A binder for this site has to satisfy two kinds of chemistry at once. The target, a DUF1573 domain-containing protein from Odoribacteraceae, offers strands bearing aromatic and aliphatic side chains, bordered by acidic residues and loops with exposed backbone.

Target sequence: MYKIILSLLCILGYSCTAPKPDLVLSTSIYDFGILETNHIYKGAVIIKNAGKGVLKIQAVDPDCSCTDVSVTKKELSAGDTCLLKFIYNTHLKSGKYENYICITANTDSLVHILQINSLVDL

Starting minibinder, 68 residues: DFEEFLEQLFKDIQYYFMYMKARRELEEMIRKASSPSESKLRRFLKRQLMKLDREYRRYVERRLRELQ

Backbone model:
Amino acid sequence: MYKIILSLLCILGYSCTAPKPDLVLSTSIYDFGILETNHIYKGAVIIKNAGKGVLKIQAVDPDCSCTDVSVTKKELSAGDTCLLKFIYNTHLKSGKYENYICITANTDSLVHILQINSLVDL
Amino acid sequence: DFEEFLEQLFKDIQYYFMYMKARRELEEMIRKASSPSESKLRRFLKRQLMKLDREYRRYVERRLRELQ
């Protein structure tokens, strides 16, 4: 009797109840607006775990050495949030820029892109 | 010991599947970023793909050394 119950618990436990994380950004495009050249600017967007599983942020990668990126938490419980923080250096920049940050996480869609826009004025 | 071997083998298999899934997602994003206005995004995604491939290659090389 209990061997059949143990077998059913294993099947049910492993096959139908795996909670999944869901990474949601407060915006997919962050706009700095008009910036001055040769300055440092700070920005942030919110990462929310909108799923029921634990969200693990595996990597955050900027497209440029001009951008320094970090997260305030690498693991988020269901419904929890953190900040994706970035520092943008306009050294020797002039004109319109589109920059990108790649976020890799244990979500069904593993790769997430944040676009950062700026217009660097002399 | 044998338990450690099986645990590591399972981690290697999980790592491979995660690598392959991430690789497919990046390839799809690169294909979708096909317009001339998306050329910077496409180049960035290609760099991310190359980074992913390098990281997987390093992982495999390390694991092969550990099995010797």

All structures and binding effects described here were inferred by computation, not observed.

At the start, the binder's first helix lay along the target's Asp108 to Val111 stretch. Its second helix crossed target Tyr100, Cys102 and Ile113 and reached Asp61 and Asp63. Each design was compared with the reference, the best sequence up to that point, beginning with this one.

## Design 1

Glu25Gln+Leu41Phe+Phe44Val+Arg47Tyr was predicted to weaken binding severely. No reliable complex emerged. On the second helix, Phe44 had covered target Pro62, Asp63 and Tyr100 to Cys102, a broad surface that valine may be too small to span.

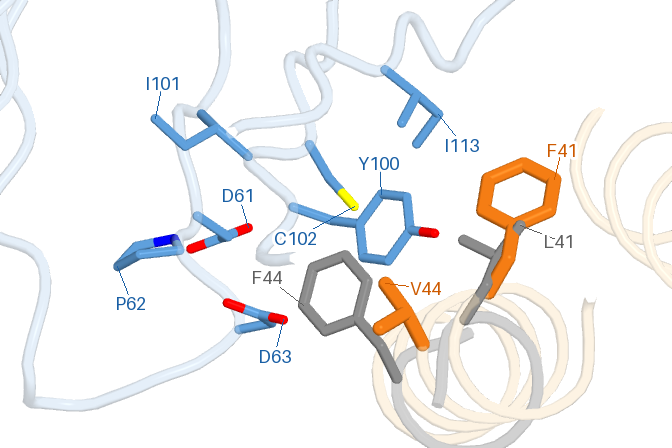
Phe44Val and Leu41Phe near target Tyr100 and Cys102, with old side chains gray, new ones orange and target residues blue. Dashes in these pictures mark polar contacts in a single prediction; the text counts only contacts that most of the models share.

## Design 2

Glu25Lys+Leu41Gln+Phe44Trp+Arg47His came out behind in the prediction. Trp44 reached target Ile113, but the binder shifted. His47 lacked the arginine's hydrogen bond to the target's Asp63 backbone, and Lys25 kept a bond to target Val111 while losing Ser109 and Leu110.

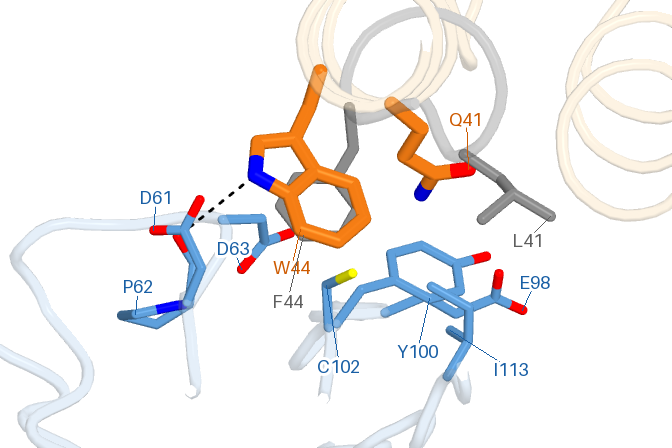
Phe44Trp and Leu41Gln beside target Pro62, Tyr100 and Ile113.

## Design 3

Leu26Gln+Phe44Met+Gln48Ser was computed to be highly unfavorable, and its placement was uncertain. It removed a leucine touching target Val111, the ring over target Tyr100 and a glutamine hydrogen-bonded to target Asp61. Any of these could have mattered.

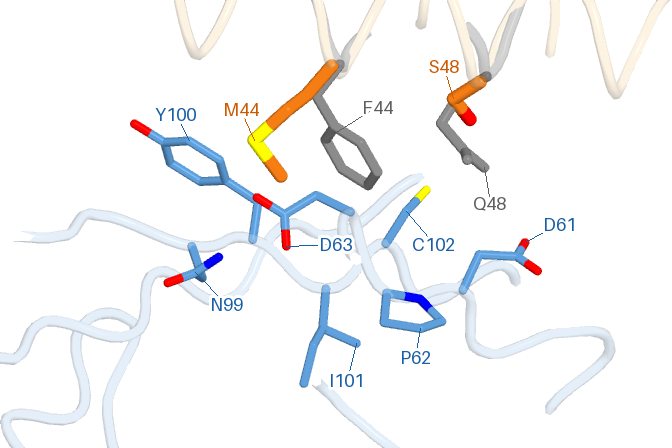
Phe44Met and Gln48Ser, laid onto the earlier pose, near target Asp61, Tyr100 and Cys102.

## Design 4

Lys11Glu+Met18Tyr+Glu55Ala+Glu61Arg was predicted to be tolerated, with essentially no change, and was not kept. Only position 18, on the first helix, touched the target. Methionine had grazed target Leu110, whereas tyrosine rested against it and Thr104. Meanwhile, binder Lys40 lost its polar links to target Asp63 and Glu98.

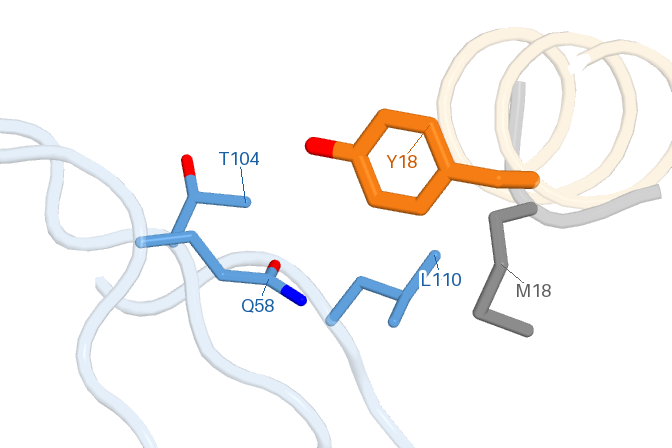
Met18Tyr beside target Thr104 and Leu110.

## Design 5

Met18Gln+Glu25Met+Phe44Trp was predicted to improve binding and became the reference. The larger Trp44 ring added target Ile113 to the phenylalanine's contacts, and Gln18 settled against target Thr107, Asp108 and Leu110. Met25 touched target Val111 without the glutamate's hydrogen bonds. The binder also shifted, bringing its Leu6 and Phe10 against the target's N-terminal segment, so the gain cannot be assigned to one substitution.

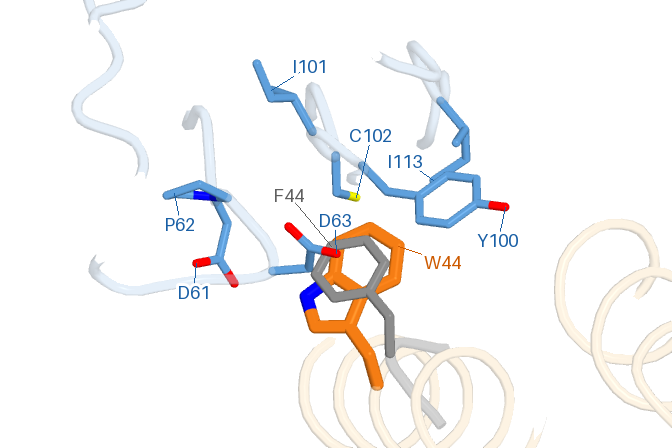
Phe44Trp among target Pro62, Tyr100, Cys102 and Ile113.

## Design 6

Leu6Met+Ala22Met+Lys51Gly was predicted to be very damaging. The binder could not be placed with confidence. Ala22 had sat against target Leu110 and Val111, where methionine might crowd. Glycine at 51 removed a salt bridge to target Asp61 and may also have loosened the second helix.

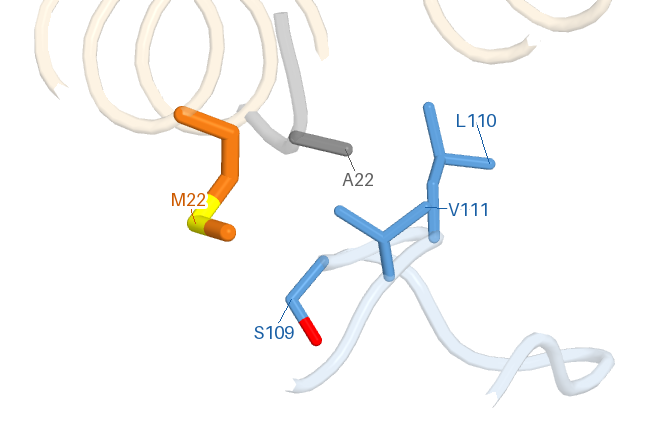
Ala22Met beside target Ser109, Leu110 and Val111.

## Design 7

Leu6Phe+Gln18Asn+Ala22Ser+Trp44Tyr came out far behind in the prediction. Ser22 and Tyr44 both made hydrogen bonds to target backbone, but Tyr44 lost target Pro62, Ile101 and Ile113. The shorter Asn18 only brushed the target loop, and Phe6 made no lasting contact. The new polar bonds apparently could not repay the lost packing.

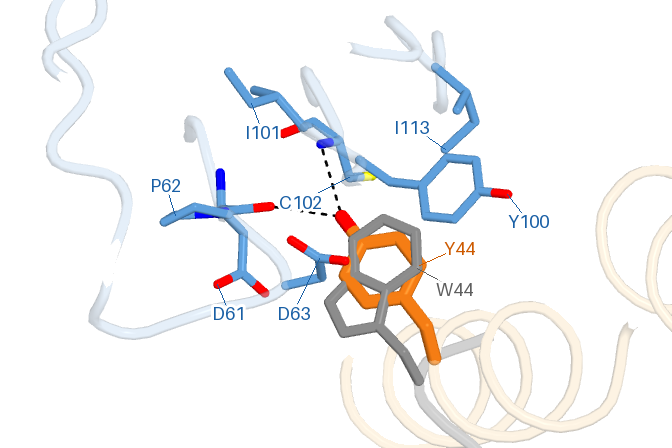
Trp44Tyr near target Asp61, Tyr100 and Cys102.

## Design 8

Met25Glu+Trp44Phe+Asp53Glu was computed to be unfavorable. Glu25 hydrogen-bonded to target Ser109 and Leu110, while Phe44 fell short of target Ile113. Position 53 stayed clear of the interface. The binder shifted again, and its Leu6, Phe10 and Tyr15 lost contacts, which may have contributed.

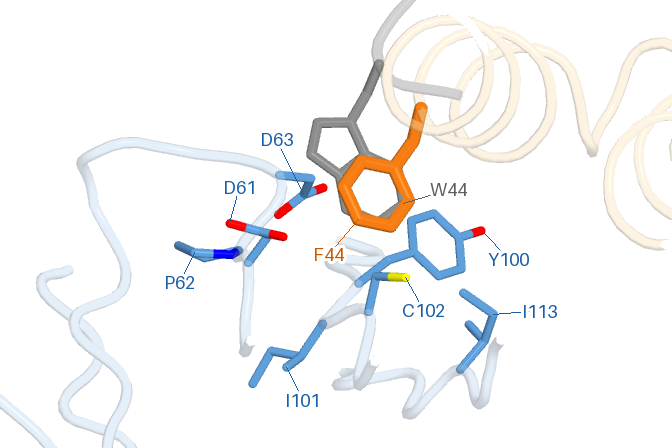
Trp44Phe near target Tyr100, Cys102 and Ile113.

## Design 9

Gln18Tyr+Ala22Lys+Met25Glu+Trp44Phe was predicted to strengthen binding and became the reference. Tyr18 lay against target Thr104 and Leu110. Lys22 kept the alanine's contacts with target Leu110 and Val111 and added a hydrogen bond to Thr104, a job suited to a long hydrocarbon stem with a polar tip. As the pose shifted, binder Glu25 and Lys21 regained their starting bonds to target backbone, and Phe44 covered Tyr100 to Cys102.

The same reversions at 25 and 44 appeared in design 8, and Tyr18 brought no net gain in design 4. That points toward Lys22, perhaps together with Tyr18, although neither was tested alone.

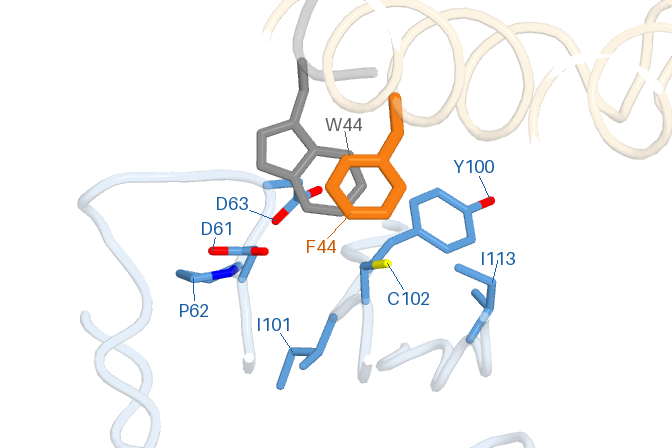
Trp44Phe beside target Asp63, Tyr100, Ile101 and Cys102.

## Design 10

Lys21Arg+Lys40Gln+Leu45Gln+Gln48Met was predicted to impair binding badly, leaving no dependable model of the complex. Lys40 had been marginal, but Leu45 had met target Ile113. A polar amide is plausibly a poor partner for that nonpolar side chain.

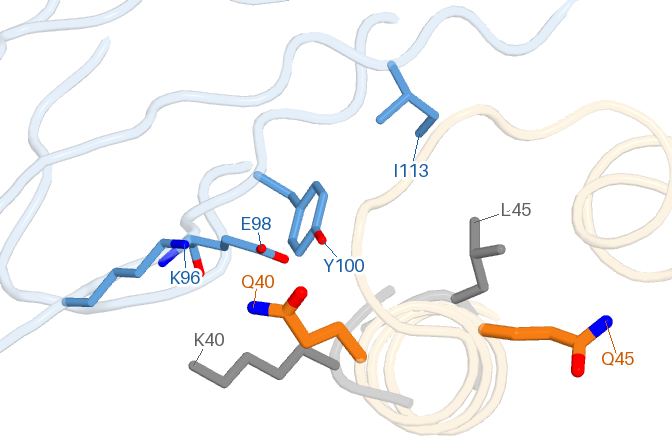
Lys40Gln and Leu45Gln, laid onto the earlier pose, near target Glu98, Tyr100 and Ile113.

## Design 11

Ile13Leu+Met29Phe+Lys51Arg fell behind in the prediction. Phe29, on the first helix, still touched target Val111 and Ile113, Arg51 preserved the salt bridge to target Asp61, and position 13 remained out of contact. The contacts do not explain the decline.

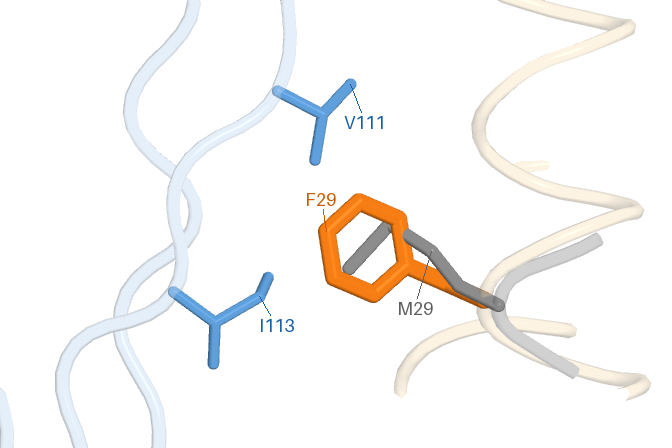
Met29Phe against target Val111 and Ile113.

## Design 12

Phe17Leu+Ser37Arg+Leu45Trp+Lys51His was computed to be strongly unfavorable. His51, shorter than lysine and usually uncharged, lost the salt bridge to target Asp61. Trp45 touched target Val111 as well as Ile113, but binder Met29 lost Ile113, possibly displaced by the bulky ring. Positions 17 and 37 stayed off the target.

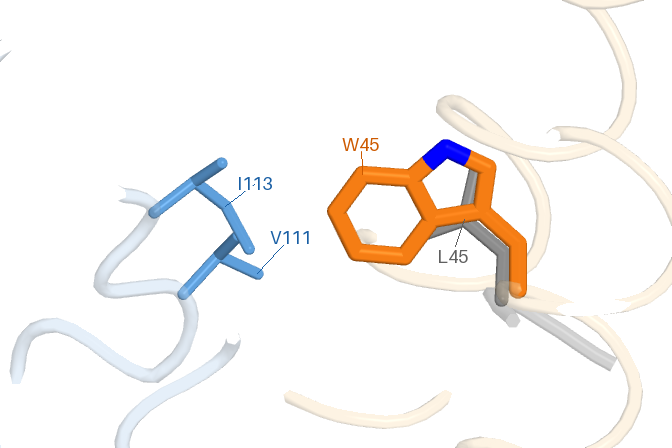
Leu45Trp near target Val111 and Ile113, with the old binder laid onto the new pose.

## Design 13

Ile13Tyr+Leu26Lys+Arg47Leu was predicted to weaken binding greatly. Lys26 still reached target Val111, but it brought a charge to a nonpolar contact. Nearby, binder Tyr18 lost its contact with target Thr104 and Lys22 lost its hydrogen bond there, suggesting a disturbed first helix. Positions 13 and 47 had offered little or no contact.

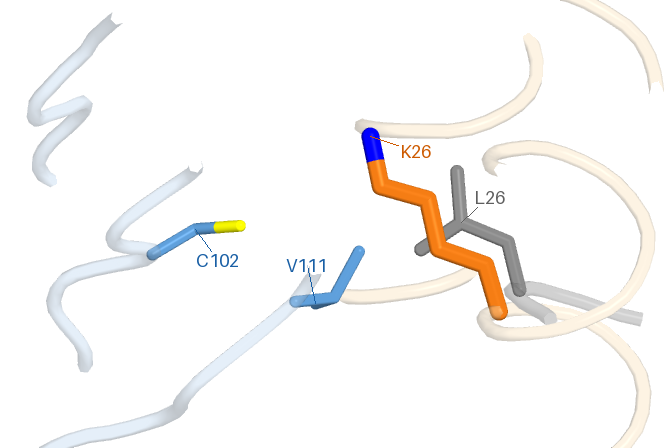
Leu26Lys near target Cys102 and Val111.

## Design 14

Lys22Ala+Glu25Leu+Gln48Arg finished far behind in the prediction. Ala22 retained only target Leu110, and Leu25 lay against target Ser109 and Leu110 without the glutamate's hydrogen bonds. New salt bridges, from Arg48 to target Asp61 and binder Lys21 to target Asp108, apparently did not compensate.

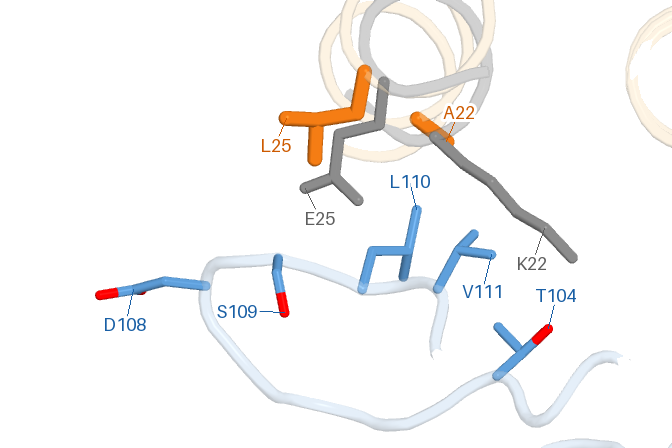
Glu25Leu and Lys22Ala beside target Thr104, Ser109, Leu110 and Val111.

## Design 15

Lys21Leu+Lys40Arg+Leu41Glu+Phe44Met was predicted to be severely damaging. The binder adopted a different pose, in which none of these positions held the target. Replacing both Leu41 and Phe44 probably undid the nonpolar cover over target Tyr100, while leucine could not reproduce Lys21's side-chain hydrogen bonding.

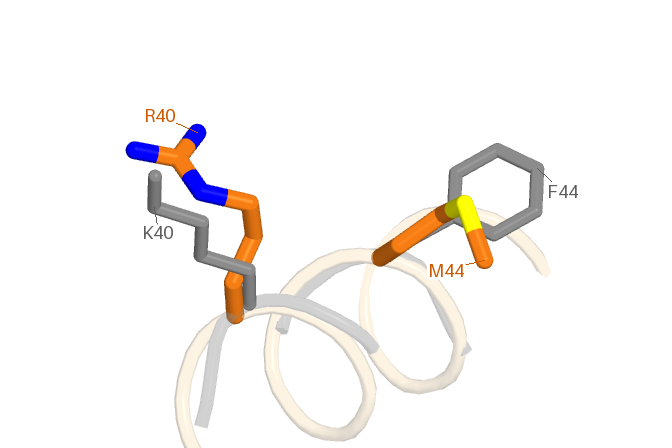
Phe44Met and Lys40Arg, with the old binder laid onto the new pose and no target residue close enough to draw.

## Design 16

Lys21Arg+Met29Ile+Phe44Thr+Lys51Met was predicted to impair binding substantially. Arg21 and Ile29 kept their predecessors' partners. However, little Thr44 touched only target Asp63, abandoning Tyr100 to Cys102, and neutral Met51 lost the salt bridge to target Asp61. The second helix therefore seems the likelier source of trouble.

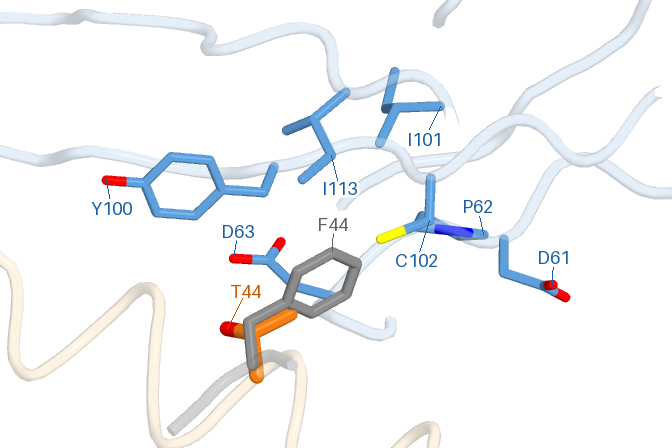
Phe44Thr near target Asp63, Tyr100 and Cys102.

## Design 17

Phe10Met+Glu25Met+Leu41Val+Phe44Ile was computed to be very unfavorable, and no trustworthy pose was found. Met25 had appeared in an earlier reference, so suspicion falls more on Val41 and Ile44. These branched side chains suit helices less well and offer target Tyr100 no flat ring.

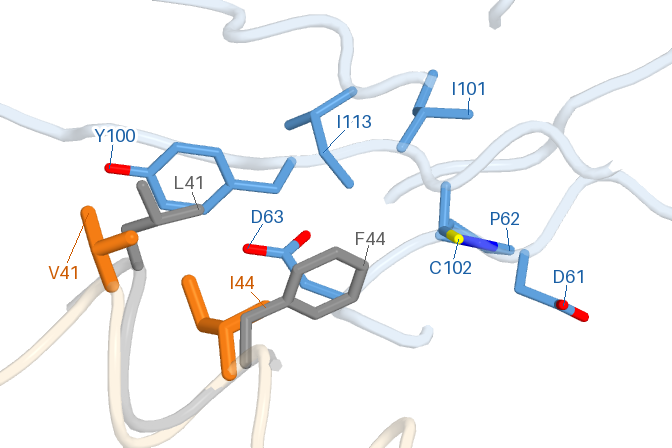
Phe44Ile and Leu41Val, laid onto the earlier pose, near target Tyr100 and Cys102.

## Design 18

Glu25Trp+Ser37Thr+Leu41Arg was predicted to weaken binding sharply. Trp25 hydrogen-bonded to the target's Asp108 backbone but gave up the glutamate's bonds to Leu110 and Val111. Arg41 touched target Tyr100 and Ile113, perhaps at the cost of placing a charge in nonpolar surroundings. Thr37, in the binder's loop, made no lasting contact.

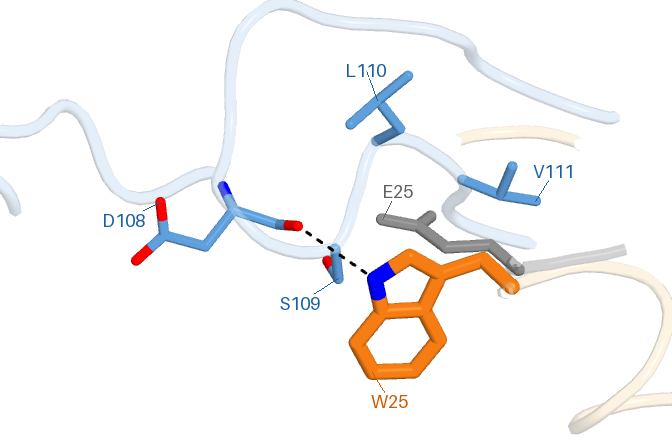
Glu25Trp beside target Asp108, Ser109, Leu110 and Val111.

## What the target wants

Design 9 was the best overall. It differed from the start only by Met18Tyr+Ala22Lys, yet came out far ahead of it in the prediction, with a confidently modelled interface.

Final sequence: DFEEFLEQLFKDIQYYFYYMKKRRELEEMIRKASSPSESKLRRFLKRQLMKLDREYRRYVERRLRELQ

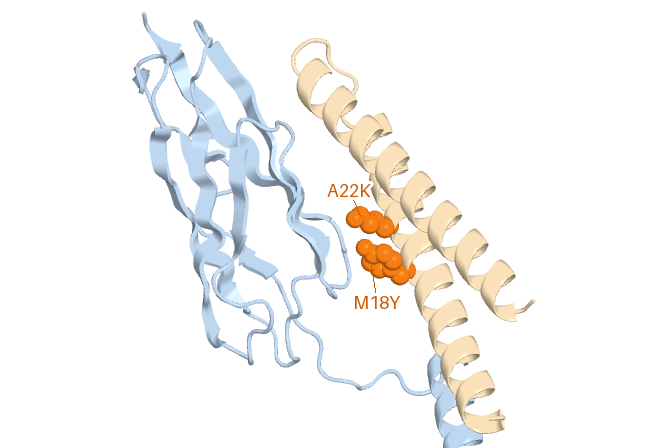
The final complex, with the target pale blue, the binder pale orange and the side chains that differ from the start as orange spheres.

Because substitutions came in groups, preferences at single positions remain inferences. On the binder's first helix, the predictions favored Tyr18 and Lys22 against target Thr104 and Leu110, with Lys21 and Glu25 hydrogen-bonding to the backbone of target Asp108, Leu110 and Val111. Nonpolar Leu26 and Met29 suited target Val111.

On the second helix, they favored a large aromatic side chain at 44 over target Tyr100 to Cys102: phenylalanine, or tryptophan in a shifted pose. Leucines at 41 and 45 met target Tyr100 and Ile113, Gln48 touched target Cys102, and positively charged Lys51 paired with target Asp61.

The predictions argued against nonaromatic residues at 44, polar or charged replacements for the leucines at 26, 41 and 45, and loss of the charge at 51. They also discouraged giving up existing packing for an extra hydrogen bond or salt bridge.